# Mutations in a minibinder against an ImmA/IrrE family metallo-endopeptidase

Target, an ImmA/IrrE family metallo-endopeptidase: MLKQFYMNGDLWRVHFVSPNDNVLIDRTGQRTLAVSDYSTMTISIANNLQGELLNRVFIHELGHCVMFSYGLLPELHRMVKKRYWVDAEEWCCNILADYGQFVIRTTRDILGNQFTYVSPVGMERMTA

Starting minibinder: MTAIEQLQLWIDDEGDSYRAWKRRILATALGRIVQGYRDLGHSEEKLEALAAIFVDIIEEIWSQ

All structures and binding effects described here, however plausible, were computed rather than measured.

## Binder helices 2 and 3 and the preceding loop

The first design introduced K22->A in helix 2 and L50->Y in helix 3 of the starting binder, which served as the template, meaning the best design so far. Neither original residue had assignable contacts, because the binder could not be placed reliably on the target. Predicted binding was weaker than the template's. The variant's placement was also uncertain, leaving the loss unexplained.

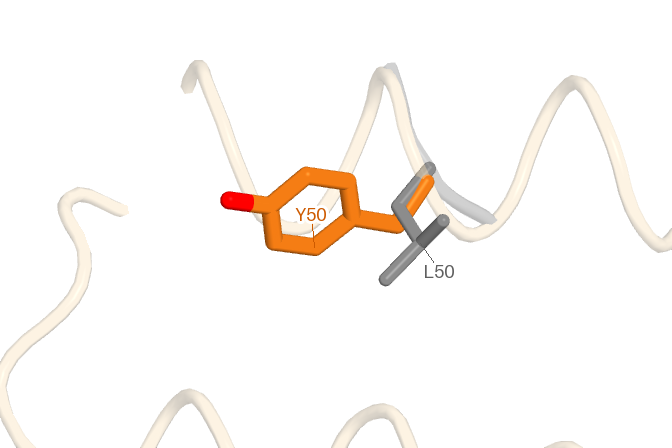
L50->Y, with the old binder laid onto the new pose, the old side chain gray and the new one orange; target residues, blue in close-ups, are too distant to be drawn. These views use one predicted model apiece and draw its polar contacts as dashes; only those that persist from model to model count as bonds in the text.

D16->S in the loop before helix 2 and K46->M in helix 3 removed two charges with no known partners. The mutant was expected to bind less avidly than the template. No dependable binding mode emerged to show why.

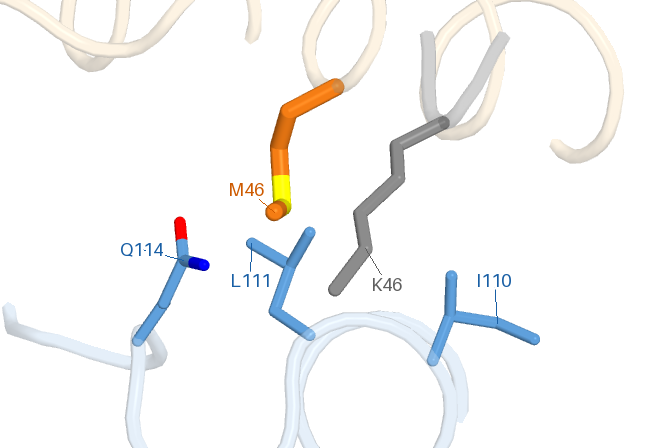
K46->M beside target I110, L111 and Q114.

T28->A shortened a helix 2 side chain, and L50->H put a polar ring in helix 3, again at sites with undefined contacts. The pair made for a worse predicted binder. Its position on the target remained unresolved, and neither mutation could be singled out.

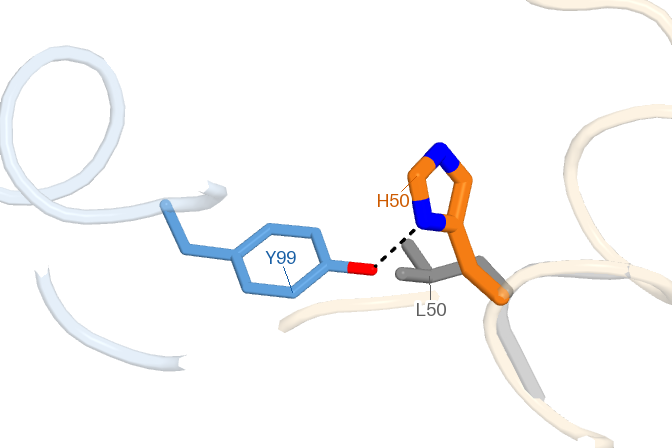
L50->H near target Y99, with the old binder laid onto the new pose.

D16->L made a loop residue hydrophobic, while L26->K added a charge to helix 2; what either had touched was unknown. All told, the variant bound more weakly in the prediction. Its modelled complex was too uncertain to suggest a cause.

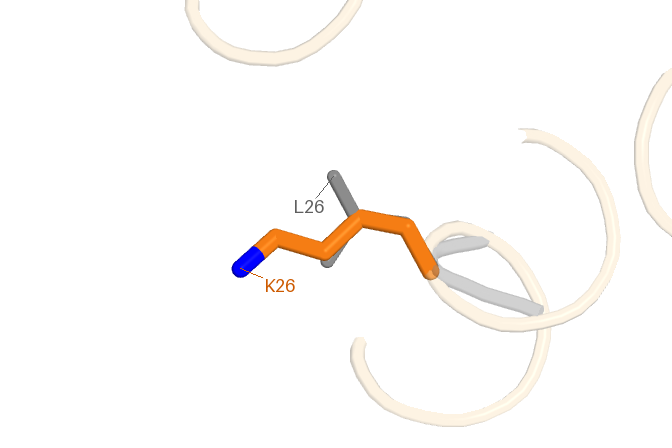
L26->K, with the old binder superimposed on the new pose and no target residue near enough to draw.

D16->Y alone replaced the same unplaced aspartate with an aromatic residue. Computed binding fell below the template's, again without a trustworthy structure to interpret.

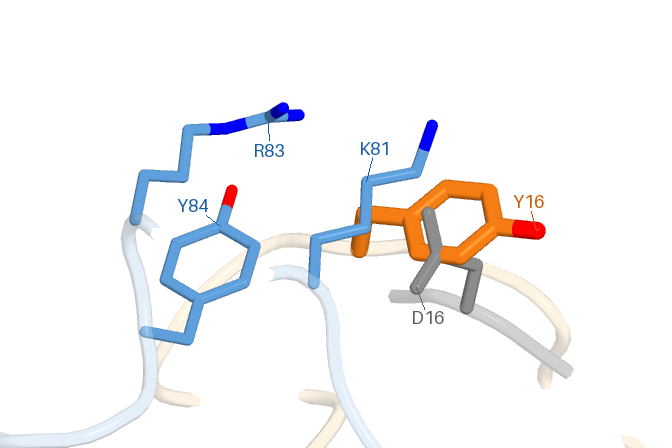
D16->Y beside target K81, R83 and Y84.

## The target surface from Y99 to Q114

I57->L moved the branch point of a helix 3 side chain whose partners were undetermined. This mutant was expected to bind more avidly and became the template. The binder now had a credible placement, with L57 against target Y99 and F102. Leucine may fit these rings better than isoleucine, and its greater helix propensity could also have helped.

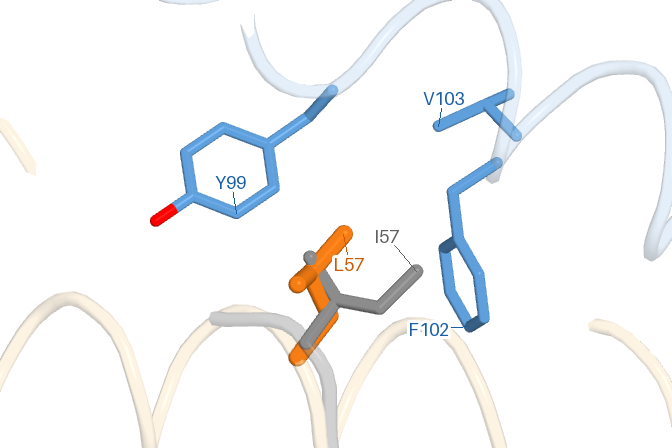
I57->L beside target Y99, F102 and V103.

The next design combined two loop mutations, E14->D and H42->V. E14 had no persistent contact, whereas H42 lay against target L111 and Q114 and hydrogen-bonded to the latter's backbone. The pair made for a far better predicted binder, and both mutations were carried forward. D14 remained unengaged, and V42 kept the packing without the hydrogen bond. Nearby, binder S43 gained backbone and side-chain hydrogen bonds to target Q114, and binder K46 bonded to target N113. A compact valine may have let the loop settle more favorably, although its effect was not separated from that of D14.

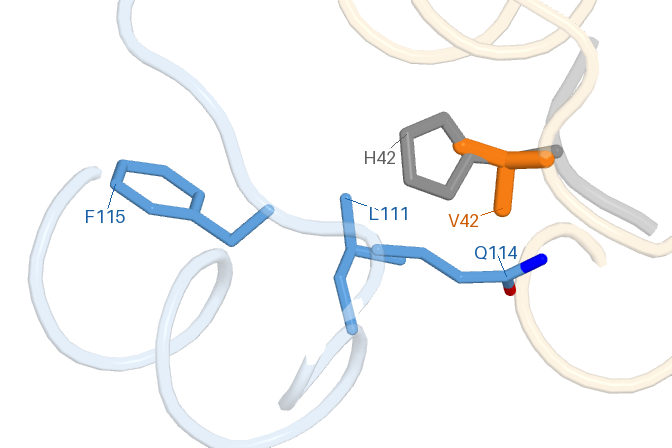
H42->V beside target L111, Q114 and F115.

Q35->R changed an unengaged helix 2 residue, and L50->F enlarged one that rested on target T107 and I110. Overall, the variant was predicted to bind far more weakly than the template. R35 only grazed target M126, while F50 met target I110 and L111. Binder S43 lost its hydrogen bonds to target Q114, and binder K46 traded a bond to the target L111 backbone for one to Q114. The bulky ring may have displaced the neighboring loop, though the arginine could also have contributed.

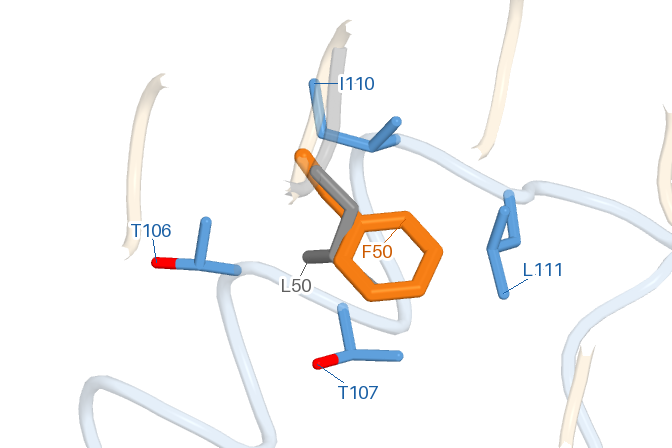
L50->F among target T106, T107, I110 and L111.

## The ends of binder helix 2, the following loop and helix 3

Y18->E and D39->N altered opposite ends of helix 2, where Y18 leaned on target Y84 and D39 had no regular partner. Predicted binding was about on par with that of the template, which was retained. Neither new residue held a contact, binder W21 left target W91, and binder S43 lost its side-chain bond to target Q114. These interactions apparently mattered little, or their loss was offset.

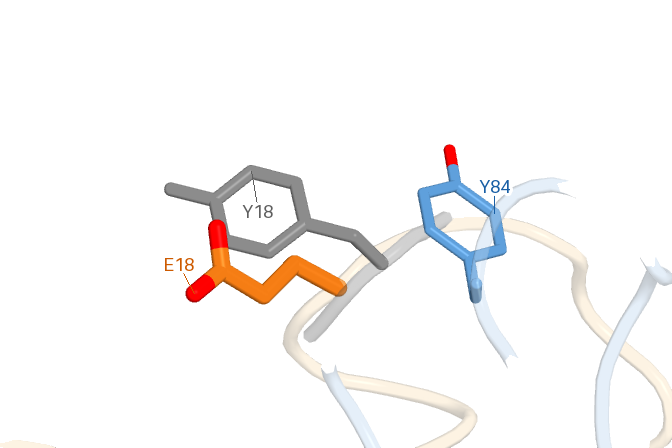
Y18->E near target Y84.

Y37->F in helix 2 was paired with I61->L in helix 3. Y37 packed against target T107, L111 and F115 and hydrogen-bonded to the target T116 backbone, while I61 touched target I95 and Y99. The mutant was expected to bind less avidly than the template. F37 preserved the packing but lacked the hydroxyl for the hydrogen bond, L61 reached only target Y99, and the S43 side-chain bond disappeared. Either the missing hydroxyl or the reduced packing at position 61 could explain the decline.

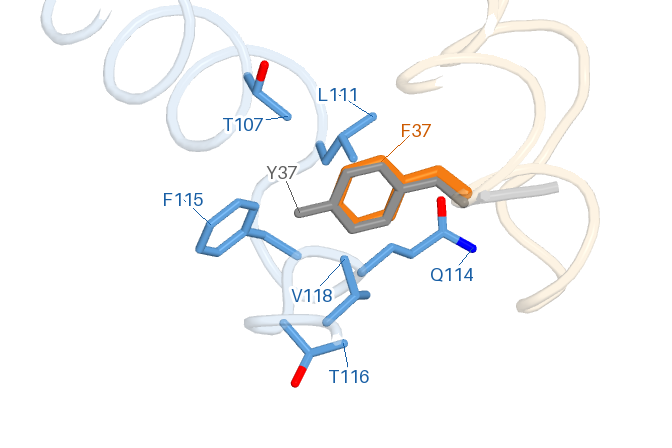
Y37->F among target T107, L111, Q114, F115, T116 and V118.

V42->I enlarged the loop residue lying on target L111 and Q114, and I53->V trimmed a helix 3 residue touching target F102 and T106. Together they made for a worse binder in the prediction. V53 kept its partners and added target I110, but I42 lost target L111. Binder Y37 parted from target F115, and target Q114 bonded to binder K46 instead of S43. The loop may have had too little room for isoleucine, although that mutation was not tested alone.

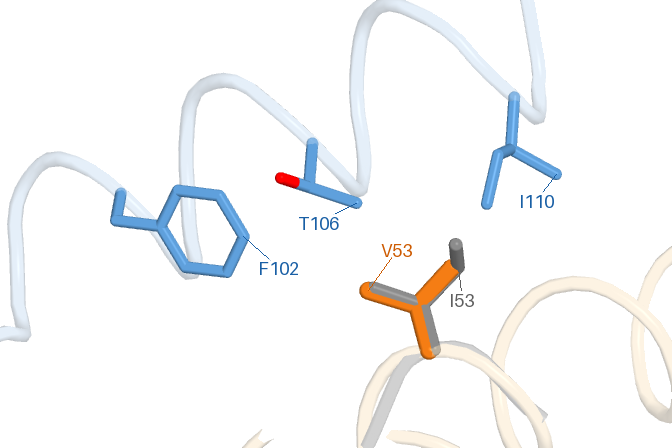
I53->V beside target F102, T106 and I110.

Y18->P replaced the ring resting on target Y84, and I53->A cut back the side chain on target F102 and T106. On balance, the variant was predicted to bind more strongly, and it became the template. P18 still met target Y84, whereas A53 only brushed target T106 and I110. Binder W21 exchanged target W91 for D87, and S43 gave up its side-chain bond. Proline can suit the start of a helix and alanine favors helices, so a better-formed scaffold was a possible cause. The contacts alone did not explain the gain or assign it to either mutation.

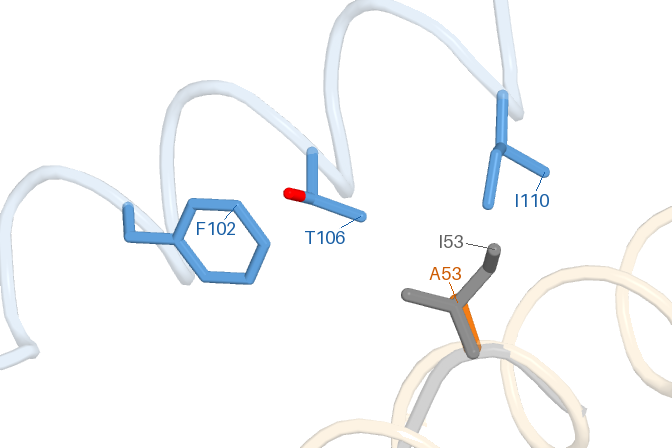
I53->A beside target F102, T106 and I110.

A49->I and L57->R both changed helix 3, where A49 skimmed target I110 and L57 sat against target Y99 and F102. Computed binding was far weaker than the template's. I49 packed against target I110, and R57 stayed beside both rings. Binder V42 lost its packing and K46 its hydrogen bond with target L111, the lysine bonding to target Q114 instead. Partly burying a charge at the aromatic patch was a plausible cost, though I49 may also have shifted the helix.

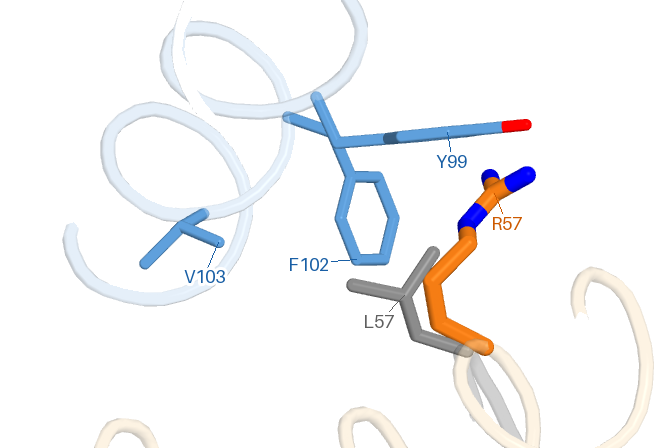
L57->R beside target Y99, F102 and V103.

## The target patches around L111 and W91

Y37->E was combined with L57->F. In this template, Y37 contacted target T107, L111, F115 and V118 and bonded to the T116 backbone, while L57 lay on target Y99 and F102. The mutant was expected to bind less avidly. F57 retained both partners, but E37 kept only target L111 and V118. New contacts from binder I25, L40 and S43 to target C92, T116 and Q114, respectively, evidently did not compensate. A carboxylate may have suited the largely nonpolar site poorly, or F57 may have been too bulky.

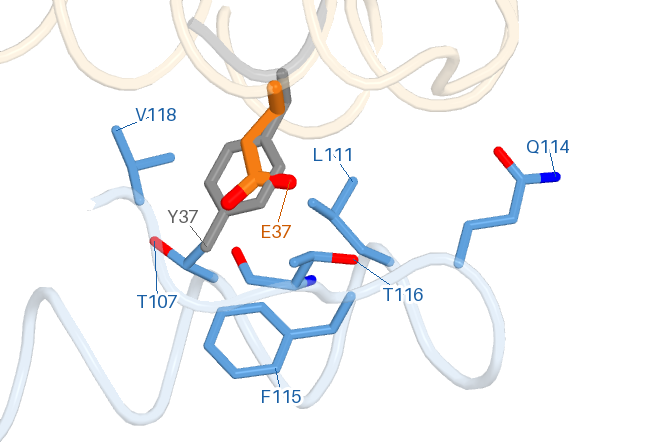
Y37->E among target T107, L111, Q114, F115, T116 and V118.

I25->F enlarged a helix 2 residue nestled against target L76, M79 and W91, while Y37->F removed the hydroxyl bonded to target T116. The combination made for a far worse predicted binder. F37 kept its packing without the hydrogen bond, and F25 additionally reached target V80, A88 and C92. Those extra contacts may have reflected crowding rather than a good fit, compounding the loss of the hydroxyl.

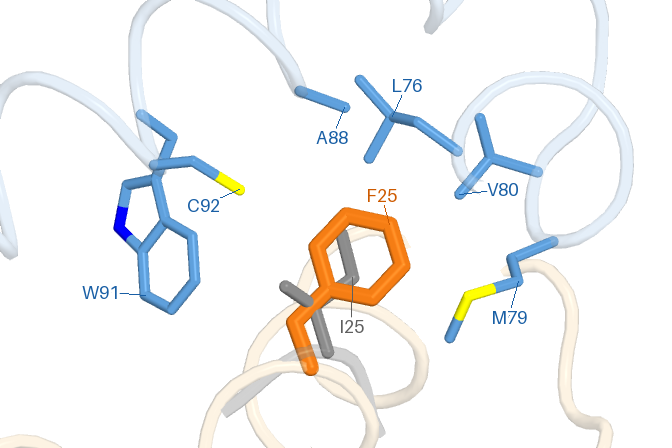
I25->F among target L76, M79, V80, A88, W91 and C92.

Y37->T alone shortened the side chain that spanned target T107, L111, F115, T116 and V118. This variant was modelled as binding more weakly than the template. T37 touched only target L111, while binder K46 gained a bond to target Q114. As a single mutation, it showed that tyrosine was favored over threonine here, probably for its reach and its hydrogen bond.

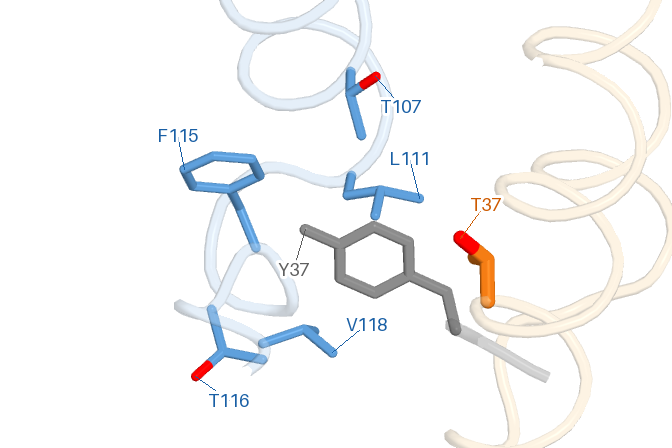
Y37->T among target T107, L111, F115, T116 and V118.

Y37->N replaced the same broadly engaged tyrosine, and S43->D changed the loop residue whose backbone bonded to target Q114. Predicted binding roughly matched that of the template, which stayed in place. N37 contacted only target L111, but D43 held target Q114 through both backbone and side chain. The aspartate may have offset the lost ring, although neither mutation was examined separately.

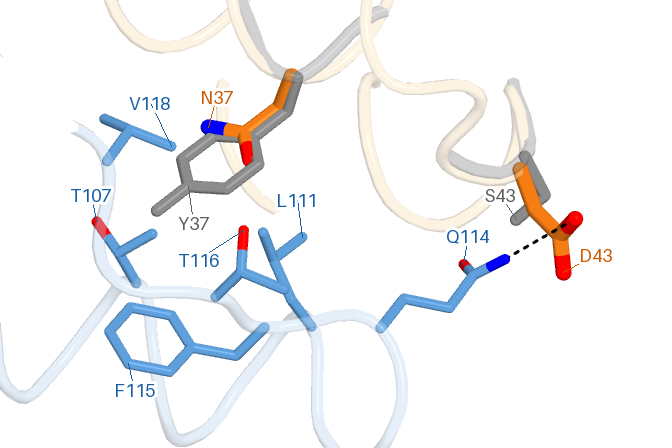
Y37->N and S43->D with target T107, L111, Q114, F115, T116 and V118.

L7->M changed a helix 1 residue with no lasting target contact, and A49->K lengthened one that just reached target I110. The mutant was expected to bind much as the template did and was not adopted. M7 stayed unengaged and K49 still only grazed target I110, suggesting that both positions were peripheral to the interface.

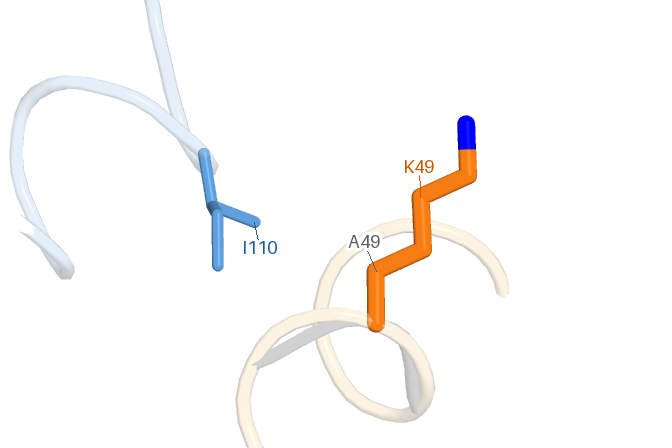
A49->K near target I110.

## The interface as a whole

The best design carried E14->D, Y18->P, H42->V, I53->A and I57->L. It was predicted to bind far better than the starting binder, and its interface was modelled with confidence.

Best design: MTAIEQLQLWIDDDGDSPRAWKRRILATALGRIVQGYRDLGVSEEKLEALAAAFVDLIEEIWSQ

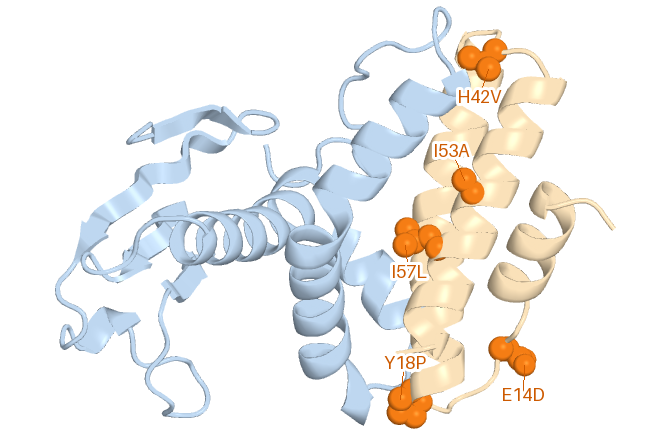
The final complex, with the target pale blue, the binder pale orange and side chains that differ from the start shown as orange spheres.

The predictions favored a mostly hydrophobic face built from binder helices 2 and 3. In helix 2, P18, W21, I25 and L26 covered the target surface around L76, M79, Y84 and W91. In helix 3, L50 met target T107 and I110, F54 met target V103, and L57 and I61 lay on target Y99, with L57 also reaching F102. Polar contacts supplemented this face, including a salt bridge from binder R32 to target E75.

The clearest preferences were for leucine over isoleucine at binder position 57 and tyrosine over threonine at 37. That tyrosine combined broad packing with a bond to the target backbone, and only the design pairing N37 with D43 replaced it without a predicted cost. The favored loop arrangement had a compact V42 on target L111, the S43 backbone bonded to target Q114, and nearby K46 bonded to target L111 and N113. Proline at 18 and alanine at 53 were favored as a pair.

On the less direct evidence of paired mutations, the predictions argued against rings at binder positions 25 and 50, arginine or phenylalanine at 57, and isoleucine at 42. At these sites they favored modest aliphatic side chains, even where a larger one touched more of the target.